Sequence edits in a nanobody designed against a Halobacteriales RanBP2-type domain protein

The target was a RanBP2-type domain-containing protein from Halobacteriales, and the sequence used may represent a single domain of it. The binding site consisted mainly of loops, with smaller contributions from helices and a strand.

Target sequence: MARVEIDAHDSDDRWRWVCPNGHCSWEPTNHHFWCRQCASSHADVDPEFSELVDATTRESYARDEVKIKDYRRKTA

Starting nanobody (VHH): QVQLVESGGGLVQAGGSLRLSCAASGSISNIKASGWYRQAPGKQRELVATIFSSGRTEYADSVKGRFTISRDNAKNTVYLQMNSLKPEDTAVYYCRHDTLDGDPVTHYWGQGTQVTVSS

All structures and outcomes described here were computed by structure prediction, not measured. Residues were numbered sequentially along each chain, without an antibody numbering scheme. Each variant was made from, and compared with, the parent, meaning the best design up to that point.

D103H, in CDR3, was predicted to diminish binding. Binder Asp103 had rested against target His23 and hydrogen-bonded to Ser25 and to the backbone of Cys24 and Ser25. The variant could not be placed reliably on the target, but a bulky ring may have fitted poorly so close to this loop.

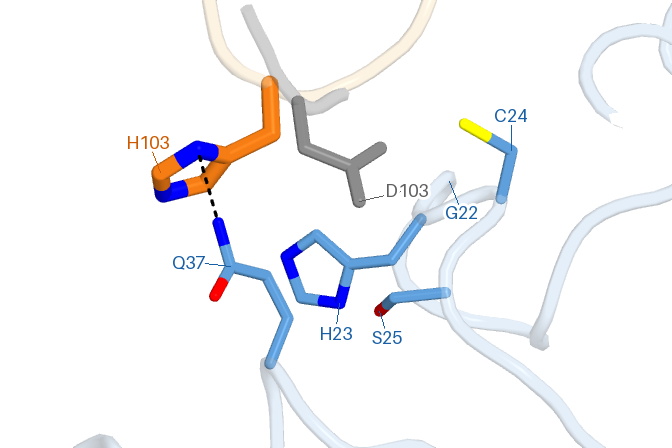
D103H near target His23, Cys24 and Ser25, with the old side chain in gray, the new one in orange and target residues in blue. The close-ups each come from a single predicted structure, whose polar contacts are dashed; some don't hold up in repeat predictions, and the text doesn't count them.

R56E, in CDR2, was predicted to diminish binding sharply. Binder Arg56 had formed a salt bridge with target Asp12, despite lying near the similarly charged target Arg16. No dependable pose emerged for the variant; reversing the charge probably turned attraction to Asp12 into repulsion.

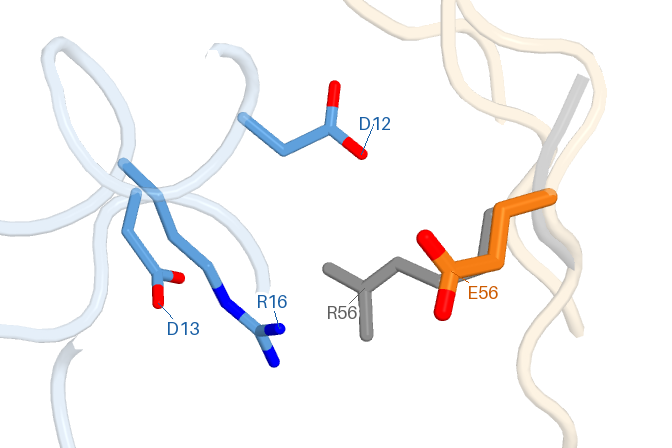
R56E, overlaid on the parent's pose, with target Asp12, Asp13 and Arg16.

D103S left predicted binding essentially unchanged, and the parent was retained. The serine gave up the aspartate's contacts with target His23, Cys24 and Ser25 and hydrogen-bonded to target Gln37 instead. The negative charge therefore seemed dispensable when the replacement was small.

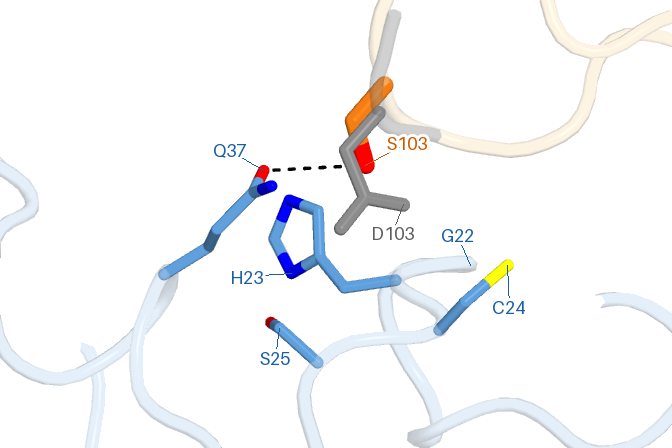
D103S with target His23, Cys24, Ser25 and Gln37.

S53D, in CDR2, was predicted to boost binding and became the parent. Both serine and aspartate only grazed target Asp12, and binder Asp103 lost its hydrogen bond to target Ser25. These contacts did not explain the gain.

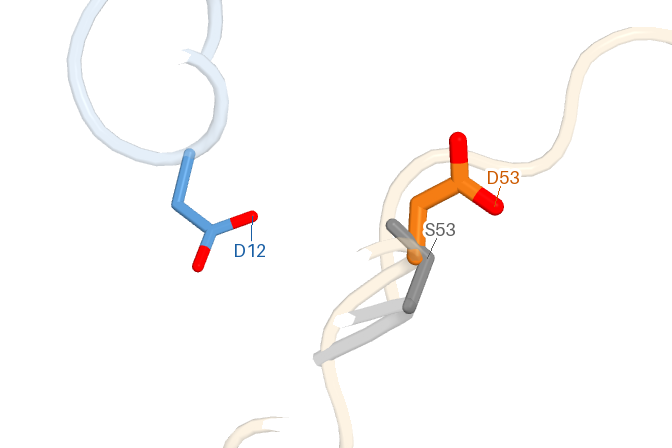
S53D beside target Asp12.

A boost in binding was predicted for D98L+D103S+P104L, and all three CDR3 edits were carried forward. Binder Asp98 had lain against target Trp15, whereas Leu98 also reached Ala55 and Thr56. Ser103 touched target Ser25 and made a main-chain hydrogen bond with Cys24, while Leu104 kept the proline's contacts with target Gly22 and His23. Elsewhere, binder Val105 gained contact with target Val18, and binder Arg96 lost a hydrogen bond to the target Ala55 backbone. A nonpolar leucine plausibly suited the tryptophan surface better than a carboxylate, but no single edit could be credited.

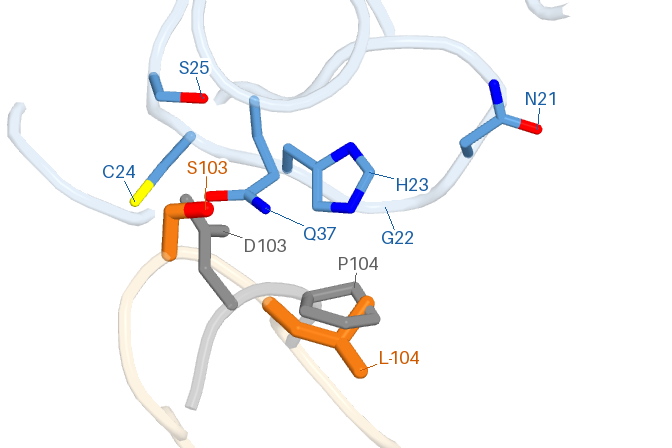
D103S+P104L along target residues Asn21 to Ser25 and Gln37.

S54D, in CDR2, was predicted to diminish binding greatly. Binder Ser54 had hydrogen-bonded to target Asp12. The variant adopted a different pose, in which Asp54 formed a salt bridge with target Arg58. A carboxylate facing Asp12 was probably unfavorable, and the new ion pair did not compensate.

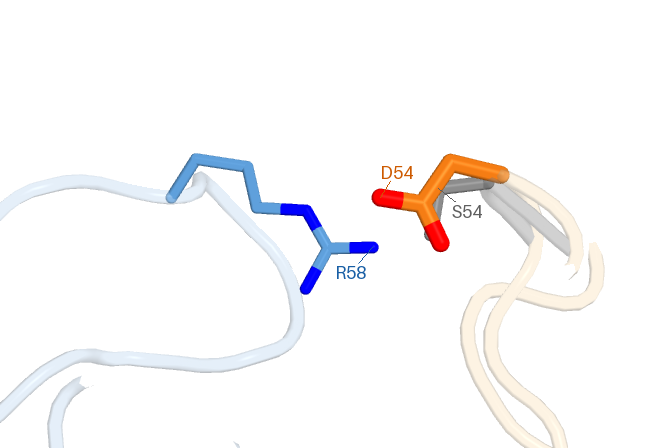
S54D with target Arg58, the parent binder being overlaid on the new pose.

With F52T, also in CDR2, predicted binding fell steeply. The ring of binder Phe52 had spanned target Asp12, Trp15, Arg16 and Thr56, whereas threonine reached only Asp12 and Trp15. New contacts from binder Arg96 and His107 to target Ala55 did not offset this, suggesting that the site needed a broad side chain.

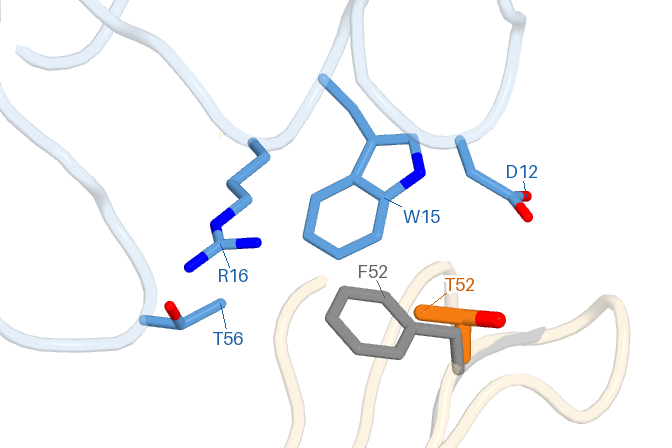
F52T among target Asp12, Trp15, Arg16 and Thr56.

E58D made no appreciable difference to predicted binding and was not kept. Shortening this CDR2 side chain removed its salt bridge with target Arg16, and binder Phe52 also lost contact with that arginine, while binder His107 came against target Arg58. The salt bridge appeared to be expendable, or its loss was balanced elsewhere.

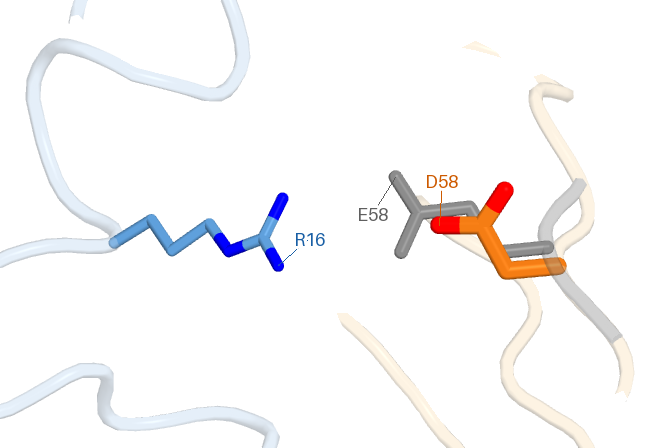
E58D beside target Arg16.

R56M was predicted to diminish binding severely, and no reliable complex was obtained. Methionine retained much of the length of binder Arg56 and removed the positive charge near target Arg16, but could not form a salt bridge with target Asp12. Together with R56E, this suggested that the positive charge itself mattered.

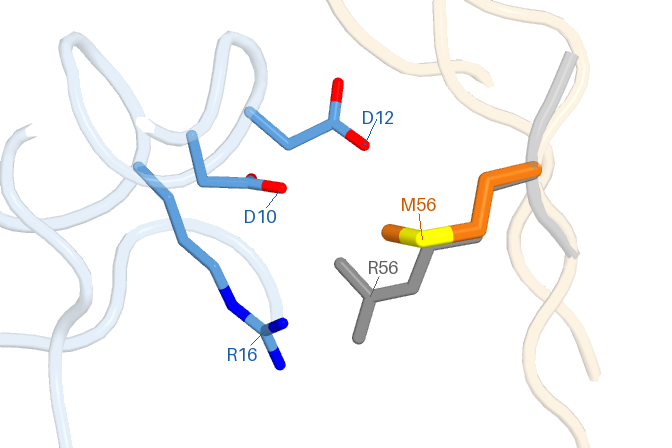
R56M, superimposed on the parent's pose, with target Asp10, Asp12 and Arg16.

T106D, in CDR3, was predicted to boost binding and gave the next parent. Neither side chain contacted the target consistently. Binder Leu47 settled against target Thr57, and binder Arg96 switched its hydrogen bond from the backbone of target Thr56 to that of Ala55, approaching target Arg58. The benefit may have been indirect, perhaps through the conformation of CDR3.

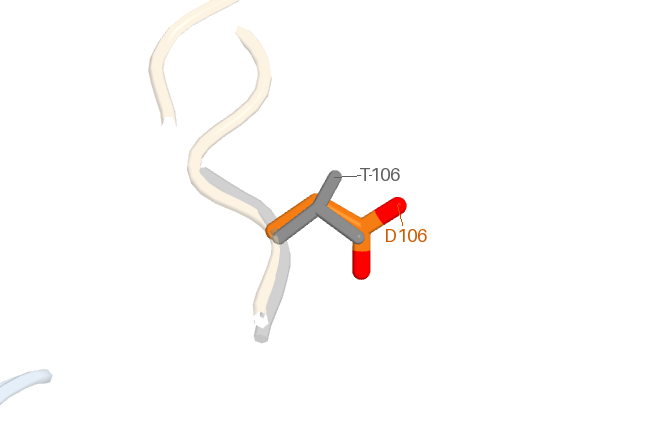
T106D, with no target residue near enough to be drawn.

For R56D+L98F+L104S, binding was predicted to diminish drastically, and the pose was uncertain. The edits replaced binder Arg56, which had paired with target Asp12; Leu98, which had covered target Trp15, Ala55 and Thr56; and Leu104, which had rested on target Gly22 and His23. The earlier position 56 variants suggested that losing the arginine could suffice, although the contributions were not separated.

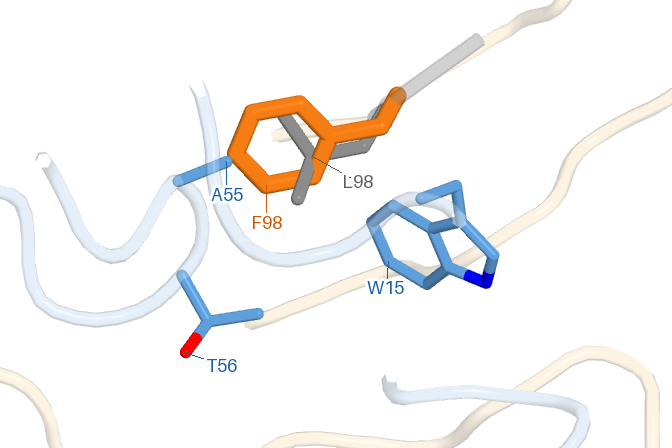
L98F from the combined variant, overlaid on the parent's pose, with target Trp15, Ala55 and Thr56.

R96Y, in CDR3, diminished predicted binding. Binder Arg96 had hydrogen-bonded to the target Ala55 backbone and lain against target Arg58, whereas tyrosine only brushed target Thr56. Binder His107 took over both contacts, but framework Trp109 lost touch with target Arg58. The arginine's reach and hydrogen bonding apparently outweighed the cost of neighboring positive charges.

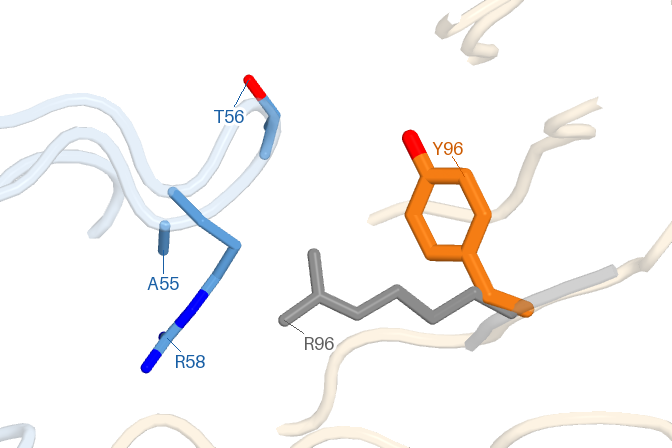
R96Y near target Ala55, Thr56 and Arg58.

A large loss of binding was predicted for F52N, which could not be positioned with confidence. Like threonine, the small, polar asparagine probably could not replace the ring of binder Phe52 across target Asp12, Trp15, Arg16 and Thr56.

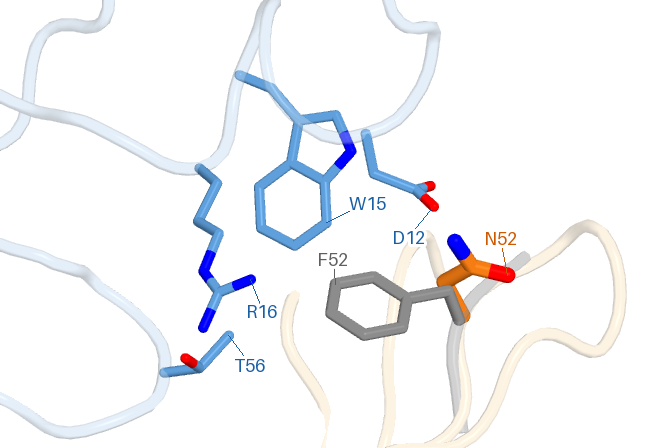
F52N, laid over the parent's pose, with target Asp12, Trp15, Arg16 and Thr56.

L98F alone was predicted to diminish binding. Phenylalanine met the same target residues as leucine, namely Trp15, Ala55 and Thr56, but binder Leu47 lost contact with target Thr57, and binder Phe52 with target Thr56. The larger ring may have wedged the neighboring surfaces apart.

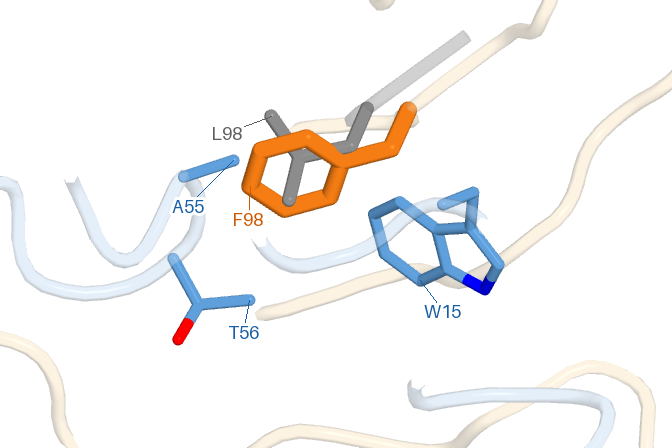
L98F against target Trp15, Ala55 and Thr56.

F52L+S54N+L104R was predicted to diminish binding substantially. Binder Leu52 retained only target Trp15 among the phenylalanine's partners, Asn54 skimmed target Asp12 without the serine's hydrogen bond, and Arg104 touched target His23 but no longer Gly22. Binder Arg56 also lost its salt bridge to Asp12. The CDR2 contacts thus weakened together, although the loss could not be assigned to one edit.

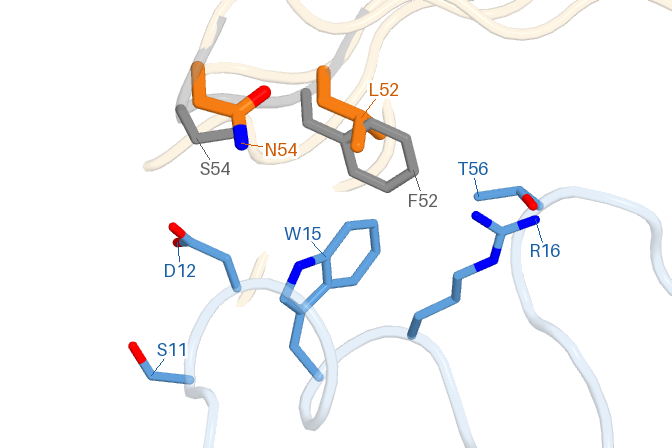
F52L+S54N with target Ser11, Asp12, Trp15, Arg16 and Thr56.

Predicted binding dropped sharply with L98Y. Binder Tyr98 kept contact with target Trp15 and Thr56 and added a hydrogen bond to the Thr56 backbone, but left Ala55. Binder Arg96 also lost its contacts with target Ala55 and Arg58. As with phenylalanine, an aromatic ring seemed to disturb neighboring contacts, and the added hydrogen bond did not make up for this.

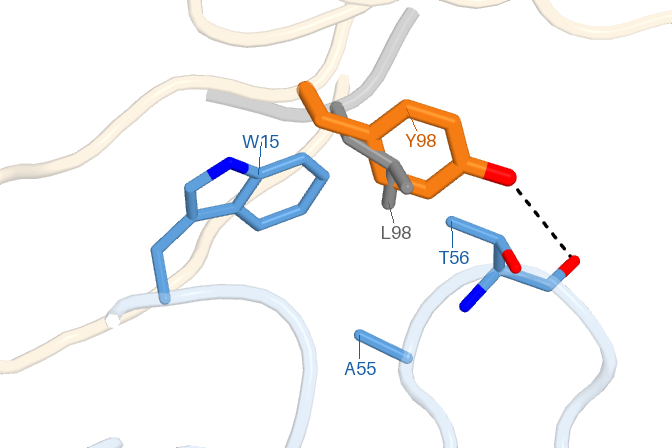
L98Y against target Trp15, Ala55 and Thr56.

S103A was predicted to leave binding about the same and was not adopted. Binder Ala103 preserved the main-chain hydrogen bond with target Cys24, which required no side-chain hydroxyl. Across the position 103 variants, small size appeared more important than polarity.

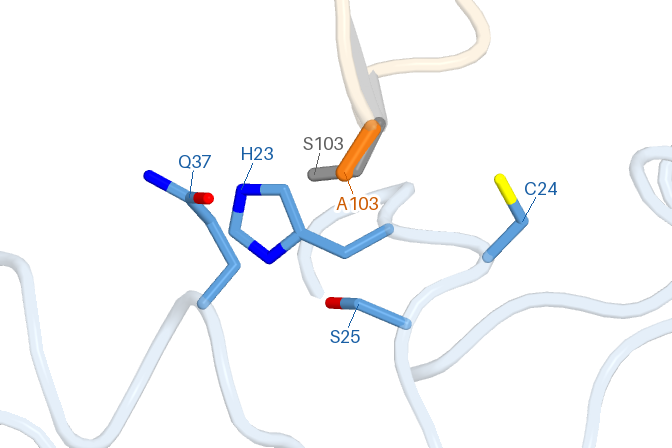
S103A with target His23, Cys24, Ser25 and Gln37.

The best design carried S53D+D98L+D103S+P104L+T106D. It was predicted to bind far better than the starting nanobody, and its interface was modelled with confidence.

Final nanobody: QVQLVESGGGLVQAGGSLRLSCAASGSISNIKASGWYRQAPGKQRELVATIFDSGRTEYADSVKGRFTISRDNAKNTVYLQMNSLKPEDTAVYYCRHLTLDGSLVDHYWGQGTQVTVSS

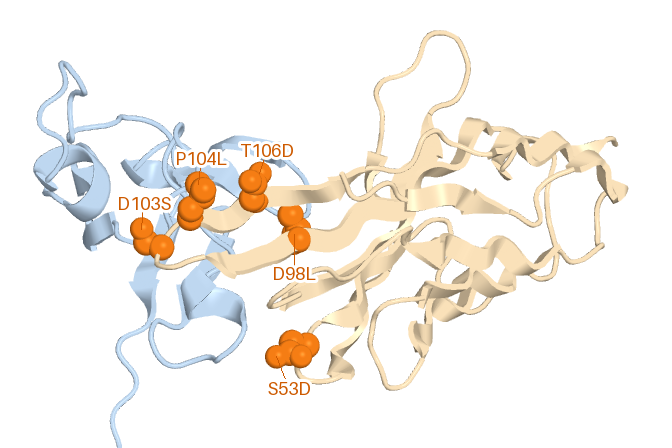
The final complex, with the target in pale blue, the binder in pale orange and side chains differing from the start as orange spheres.

Overall, the predictions favored a binder that engaged target Asp12 and covered target Trp15. In CDR2, this meant a positive Arg56 and a small hydrogen-bonding Ser54 facing Asp12, with the broad ring of Phe52 spanning Asp12, Trp15, Arg16 and Thr56. In CDR3, they favored aliphatic Leu98 against target Trp15, Ala55 and Thr56, a long hydrogen-bond donor in Arg96 beside the target Ala55 backbone, and a small residue at position 103, where the main chain bonded to target Cys24. Binder Lys32, Ala33, Leu100 and Val105 also surrounded Trp15, and framework Tyr37 and Leu47 met target Thr56, but none of these was varied.

Aspartates at binder positions 53 and 106 were favored without a clear contact explanation, Leu104 was gained only in combination, and the salt bridge from binder Glu58 seemed optional. The predictions disfavored acidic or neutral replacements for binder Arg56, aspartate at 54, smaller side chains at 52, aromatic rings at 96 or 98, and histidine at 103.